# Variants of a minibinder against a Bacillales competence protein

The starting design was a 63-residue minibinder modelled against a competence protein from Bacillales, with its second strand lying across the target's strands and an adjoining helix. All structures and effects on binding were computational judgments drawn from predicted complexes, and none was measured.

Target sequence: MSVASEASQVNLDFLINELGLQQVSNTSVFRKGNIFVISPSVQNKSNTFELGESLMKKFNPETDDGYLLIRLKEKFLMCKLHPFQRKMMTSDTEKSTKSKPSFWKFHVIESIIPRIENSGDRELTFKIQAPTNKQLISFFNKETL

Starting design: MIIITEKQYESFKKFIIEKTGSEAEVEDKTLALYIDDDEDDPHLSVNPNGFEEIYEEWKKLQQ

Predicted starting complex, target first:
């Protein structure tokens, strides 16, 4: 088992066990009440991930509190899902093949200010935060002191 | 959740630190997520997470 595969499993275990998120049907979608999380794993050489329309259809922005939570090798990146969707998932950059309908491809830029870049239009970017494990635990468990 | 600009959030964090004396607690408890990508001063969705009273005090000082 590669180091990247082990790190991906450790990050997945963290989401389930420490954040209390429930994975939907072995997809990258996770839920906790009205919280909706899409959590792609980005541990490949190109530093890219894809989001498909089929997964996005599960997200209801009127009732769900949505987040994009990207799993890197040793950290996480996070932003609000609906604002990301509105800016970054445009019809002009949508891709389709016979085997993979309707998806968007993104590139993770880990510079001083982390951001996501649409692979089909490099001018489409979205700033993203790199929360610590403590921040994530505090955020998703929302226990008051 | 509160919605403030990035510059306002930096001001709010400084105010929390002044009131509590703890930079580490602010860093561990607050989480600010971008909701737009305004080139100058984007808006953030901020979870005050235990600093709600301090936020109300800070807000009054902002006019």
């Amino acid at each position: 088992m590669s180091v990247a595969s082990e790190a991906s499993q450790v990050n997945l275990d963290f989401l389930i066990n420490e954040l209390g998120l429930q994975q939907v049907s072995n997809t990258s979608v996770f839920r906790k009440g009205n919280i909706f999380v899409i959590s792609p794993s980005v541990q490949n050489k190109s530093n890219t991930f894809e989001l498909g329309e089929s997964l996005m259809k599960k997200f209801n922005p009127e009732t769900d509190d949505g987040y994009l939570l990207i799993r890197l090798k040793e950290k996480f990146l996070m932003c609000k899902l609906h604002p990301f969707q509105r800016k970054m998932m445009t019809s002009d950059t949508e891709k389709s093949t016979k085997s993979k309908p309707s998806f968007w491809k993104f590139h993770v830029i880990e510079s001083i200010i982390p951001r996501i870049e649409n692979s089909g239009d490099r001018e489409l970017t979205f700033k993203i935060q790199a929360p610590t494990n403590k921040q994530l635990i505090s955020f998703f468990n929302k226990e008051t002191l | 959740m509160i919605i403030i600009t990035e510059k306002q959030y930096e001001s709010f964090k400084k105010f929390i630190i002044e009131k509590t004396g703890s930079e580490a607690e602010v860093e561990d408890k607050t989480l600010a997520l971008y909701i737009d990508d305004d080139e100058d001063d984007p808006h953030l969705s901020v979870n005050p997470n235990g600093f709600e009273e301090i936020y109300e005090e800070w807000k009054k000082l902002q006019q």

Binder Glu27 and Thr30 made backbone hydrogen bonds to target Gln135, and Ala32 made one to Gln129. Leu33 rested among target Tyr67, Met78, Lys80 and Gln129, while Met1, Leu31 and Asn47 gathered around Phe139. Binder Asp37 formed a salt bridge with Lys87. Throughout, residues numbered up to 63 are the binder's, and higher numbers are the target's. Each trial was built on, and compared with, the best design so far, termed the incumbent.

## The central strand and its surroundings

Trial 1 made the swap A32L, where alanine hydrogen-bonded through the backbone to Gln129. The variant showed reduced predicted binding. It could not be placed reliably on the target, possibly because leucine crowded the close approach that this bond required.

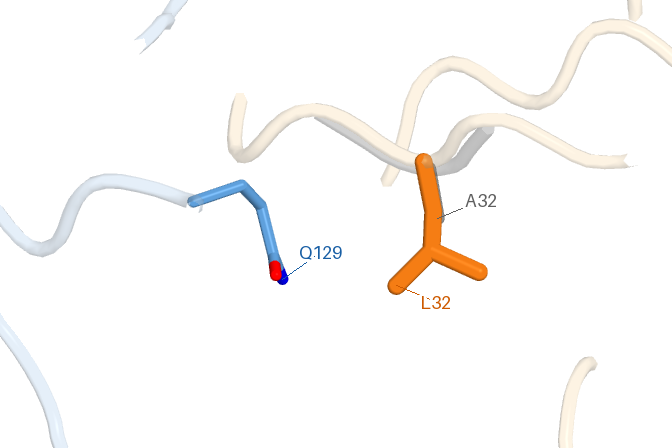
A32L is shown beside target Gln129, with the old side chain gray, the new one orange and the target blue. These views use one predicted model apiece and draw its polar contacts as dashes; the text follows the consensus of the predictions, so the two can differ.

Trial 2 combined E6L/L33M/Y34F/N49L. Glu6 had grazed Lys127, Leu33 had occupied the Tyr67/Met78 patch, Tyr34 had lain along Lys127 to Gln129, and Asn49 had hydrogen-bonded to Ser138. The set was predicted to be detrimental to binding. No dependable complex emerged, and no single swap could be blamed.

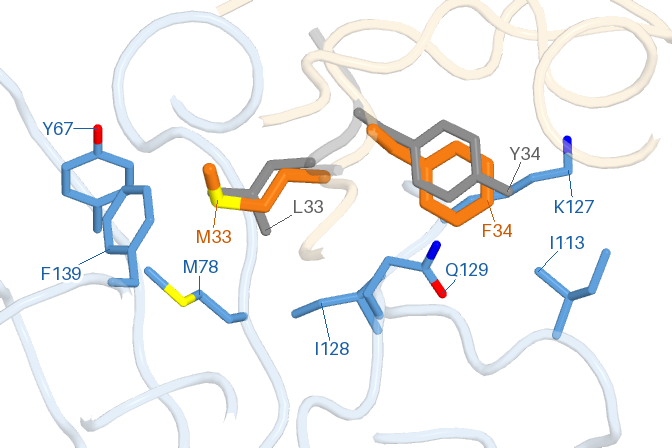
L33M and Y34F are shown with target residues including Tyr67, Met78, Lys127 and Gln129.

Trial 3 introduced M1L/A32L/I35Y/N49H. Met1 had touched Phe139 and Ile35 had touched Lys80 and Pro83, while Ala32 and Asn49 had bonded to Gln129 and Ser138, respectively. Modelled engagement of the target waned, and the binder's position became uncertain. A32L, already unfavorable alone, may have contributed.

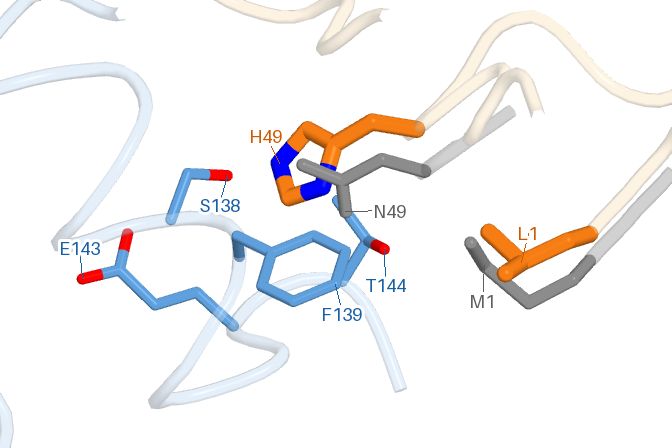
N49H and M1L are shown near target Ser138, Phe139, Glu143 and Thr144.

Trial 4 tested A24K in the second helix, where alanine had no lasting target contact. The variant showed improved predicted binding and became the incumbent. Lys24 lay near the similarly charged Lys134, which did not explain the gain. Farther away, Tyr34 left Ile128, but Asp38 gained a salt bridge with Lys87, and Asp37 met Phe126 and hydrogen-bonded to the Lys127 backbone. The benefit may have arisen indirectly through this acidic loop.

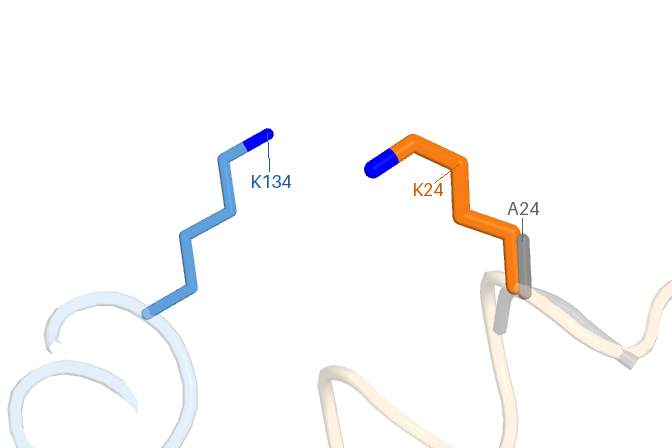
A24K is shown beside target Lys134.

Trial 5 applied L33R to the leucine nestled among Tyr67, Met78, Cys79, Lys80 and Gln129. The swap was predicted to be strongly detrimental, and no reliable arrangement remained. Burying a positive charge in a partly nonpolar patch beside Lys80 was probably costly.

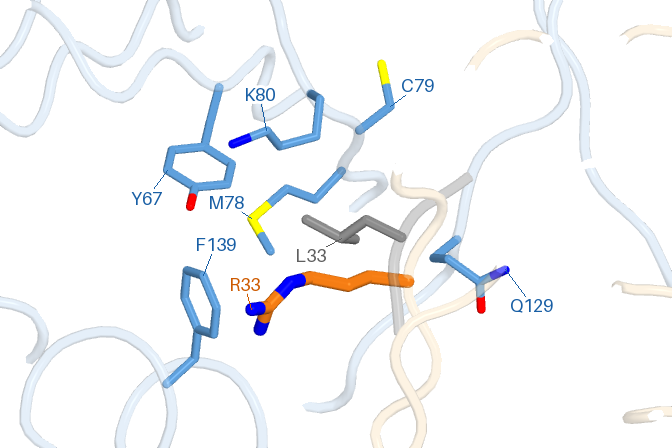
L33R is shown with target residues including Tyr67, Met78, Cys79 and Lys80.

In trial 6, L31Y replaced a leucine seated against Met78, Pro131 and Phe139. Computed engagement fell sharply. The binder had no well-defined placement, suggesting that this hydrophobic niche could not accommodate the larger ring.

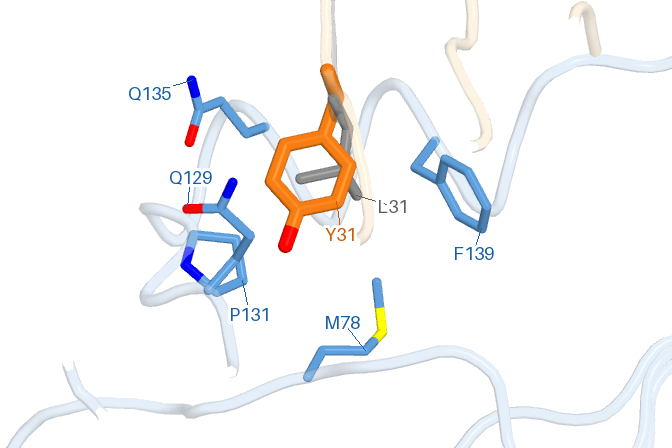
L31Y is shown with target residues including Met78, Pro131 and Phe139.

## The third strand

Trial 7 made P48I at a proline with no persistent target contact. The variant showed improved predicted binding and was carried forward with A24K. Ile48 also stayed clear of the target, and Tyr34 lost contact with Gln129, so the contacts offered no explanation. Isoleucine may have supported the strand better, since proline restricts the backbone and lacks an amide hydrogen.

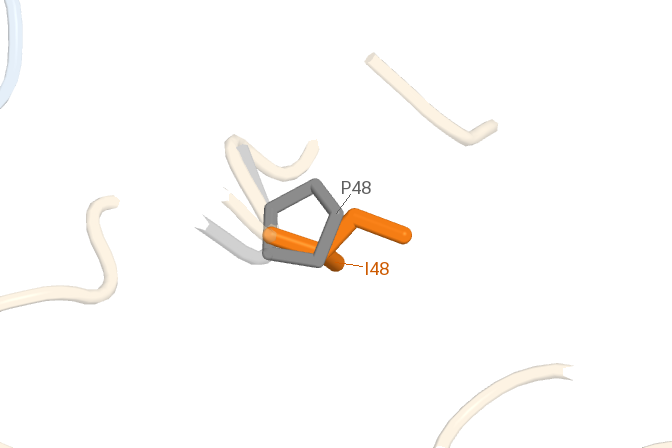
P48I is shown with no target residue near enough to draw.

Trial 8 tested S45A, where serine rested against Lys80. The swap was predicted to be detrimental. Ala45 lost that contact, although Ile35 gained one with Lys80. A small polar side chain may have suited the lysine's surroundings better.

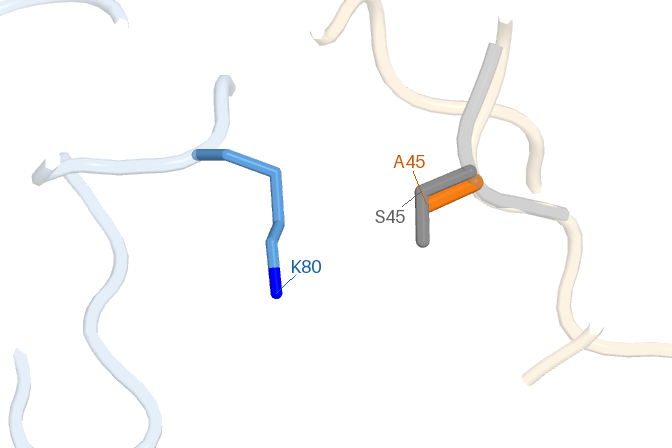
S45A is shown beside target Lys80.

Trial 9 changed the same Lys80-facing serine with S45K. Modelled engagement waned markedly. Lys45 and Ile35 both touched Lys80, and Asp37 lost its bond to the Lys127 backbone. Repulsion between the two lysines plausibly added to the cost of losing serine.

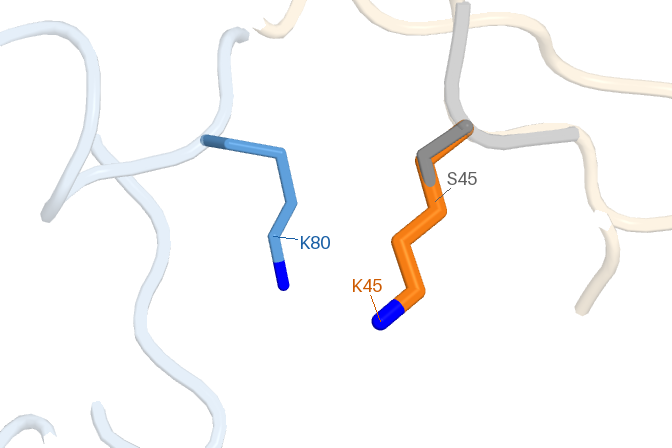
S45K is shown beside target Lys80.

## The face toward the target helix and neighboring strands

Trial 10 introduced D28E at an aspartate lying against Lys134. The variant showed reduced predicted binding. Glu28 kept the contact and added a salt bridge to Lys134, so the contacts did not account for the decline.

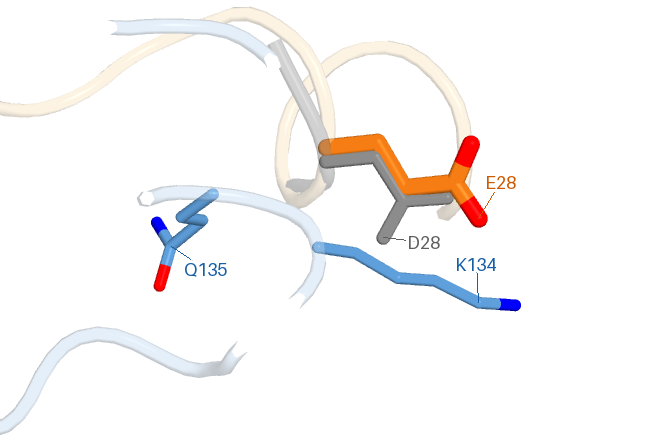
D28E is shown with target Lys134 and Gln135.

Trial 11 applied A32S to the alanine whose backbone bonded to Gln129. This was predicted to impair binding. The bond disappeared, and Ser32 only brushed Gln129. Together with A32L, this suggested that the position tolerated neither added bulk nor polarity.

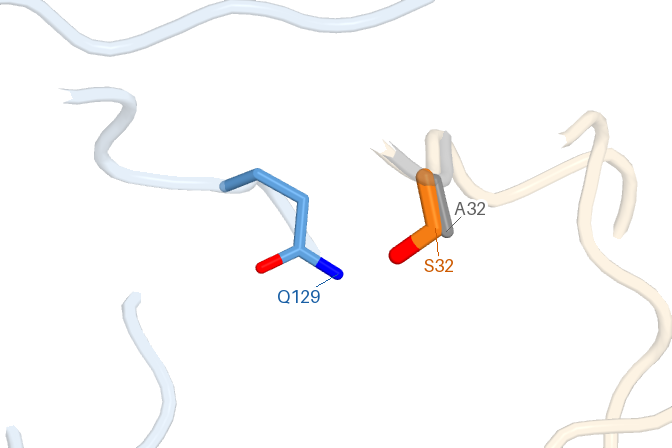
A32S is shown beside target Gln129.

Trial 12 combined I4L/E27K/K29N/N47F. Ile4 had lacked a stable target contact, Glu27 had bonded through the backbone to Gln135, Lys29 had grazed Ser138, and Asn47 had touched Phe139. Predicted engagement intensified greatly, and all four swaps entered the incumbent. Phe47 spread across Ser138, Phe139 and Lys142, and Asn29 hydrogen-bonded to Ser138. Lys27 kept the backbone bond, while Leu4 stayed off the interface. Target Lys142 gained a backbone hydrogen bond with Ile48 and a salt bridge with Glu52, although Met1 left Phe139. Broader aromatic packing and new polar bonds probably helped, but no swap was tested alone.

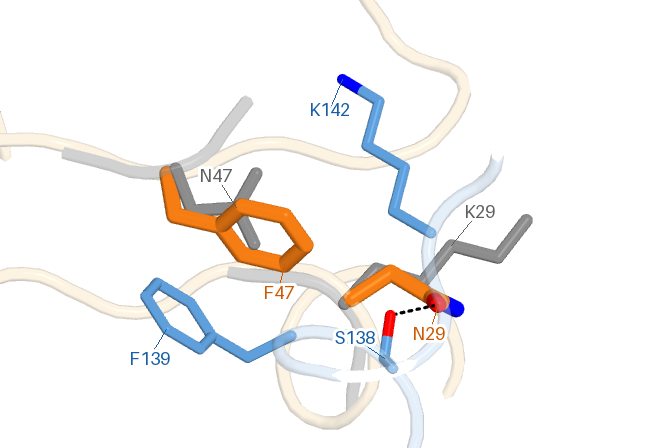
N47F and K29N are shown with target Ser138, Phe139 and Lys142.

Trial 13 made K27E/D28E/T30L/S45A. Lys27 and Thr30 had formed backbone bonds to Gln135, Asp28 had touched Lys134, and Ser45 had touched Lys80. The variant showed greatly reduced predicted binding. Leu30 kept its bond and Glu28 paired with Lys134, but Glu27 only skimmed Thr132 and Gln135, and Ile35 met Lys80 in place of residue 45. Asn29 lost its bond to Ser138, Phe47 left that serine, and Leu31 left Met78. D28E and S45A, each unfavorable alone, likely contributed.

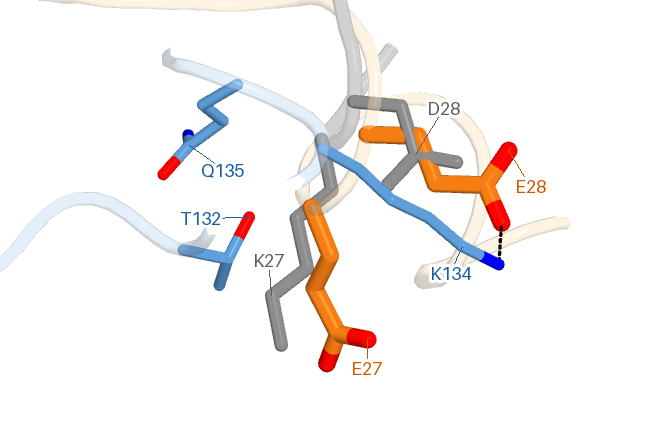
D28E and K27E are shown with target Thr132, Lys134 and Gln135.

Trial 14 tested Y34A/I35Y/D38P/F47L. Tyr34 had leaned on Lys127, Ile35 had brushed Lys80, Pro83 and Phe126, Asp38 had paired with Lys87, and Phe47 had covered Ser138, Phe139 and Lys142. The combination was predicted to be highly detrimental. The binder sat differently, with Ala34 and Tyr35 grazing Gln135, Pro38 disengaged, and Leu47 against Cys79 and Lys127 to Gln129. Removing several anchors together may have destabilized the earlier arrangement.

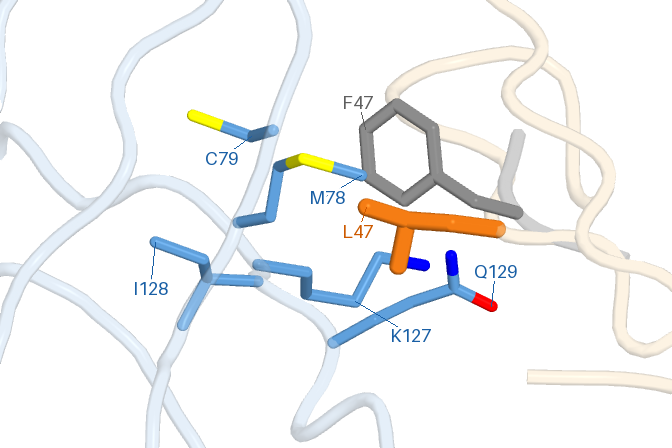
F47L is shown with the old binder laid onto the new pose, near target Met78, Cys79 and Lys127 to Gln129.

Trial 15 made L31F at the leucine contacting Met78, Pro131 and Phe139. Computed engagement dropped steeply. Phe31 retained Met78 and Phe139 but exchanged Pro131 for Gln135. Because tyrosine had also fared poorly, the likely problem was the ring's size and shape, with or without a hydroxyl.

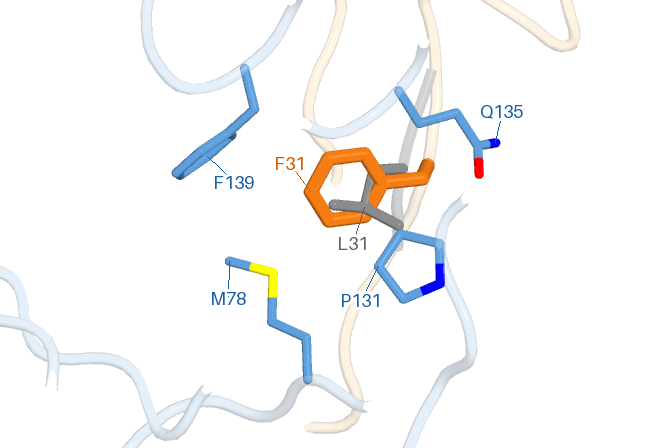
L31F is shown with target Met78, Pro131, Gln135 and Phe139.

Trial 16 introduced D28E/A32P/S45A/F47Y, at residues that had contacted Lys134, Gln129, Lys80 and the Phe139 surface, respectively. The variant showed much weaker predicted binding. Tyr47 kept the ring's packing and added hydrogen bonds to Ser138, Glu28 paired with Lys134, and Met1 and Tyr34 regained Phe139 and Gln129. However, the hydrogen bonds from positions 29, 32 and 48 were lost, Ala45 left Lys80, and Leu33 left Cys79. Proline cannot donate a backbone hydrogen bond and was a plausible cause, though it accompanied two individually unfavorable swaps.

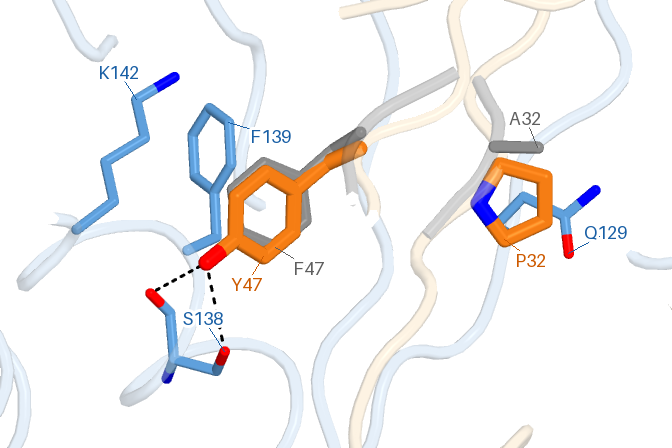
F47Y and A32P are shown with target Gln129, Ser138, Phe139 and Lys142.

## The whole interface

The best design was the trial 12 variant, carrying I4L/A24K/E27K/K29N/N47F/P48I. Its interface was modelled with confidence, and its predicted binding ranked far above that of the start.

Final design: MIILTEKQYESFKKFIIEKTGSEKEVKDNTLALYIDDDEDDPHLSVFINGFEEIYEEWKKLQQ

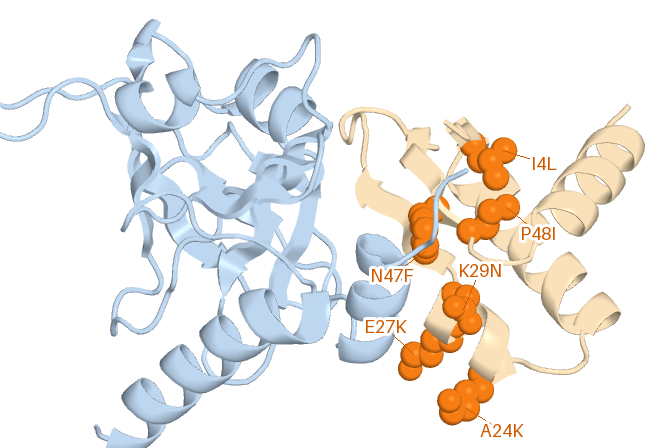
The final complex is shown with the target pale blue, the binder pale orange and side chains differing from the start as orange spheres.

The predictions favored a closely fitted central strand, with leucine at binder position 31 against Met78, Pro131 and Phe139, alanine at 32 for the backbone bond to Gln129, and leucine at 33 in the Tyr67/Met78 patch. Around it, the best model placed Ser45 against Lys80 and the acidic Asp37 and Asp38 against Lys87. Aromatic Phe47, polar Asn29 and acidic Glu52 covered the surface from Ser138 to Lys142, an arrangement supported only as a group. Lys24 and Ile48 were also favored, probably for indirect reasons.

The predictions disfavored aromatic rings at 31, larger or polar residues at 32, positive charge at 33 or 45 near Lys80, and alanine at 45. They also preferred aspartate to glutamate at 28, despite the extra salt bridge that glutamate offered.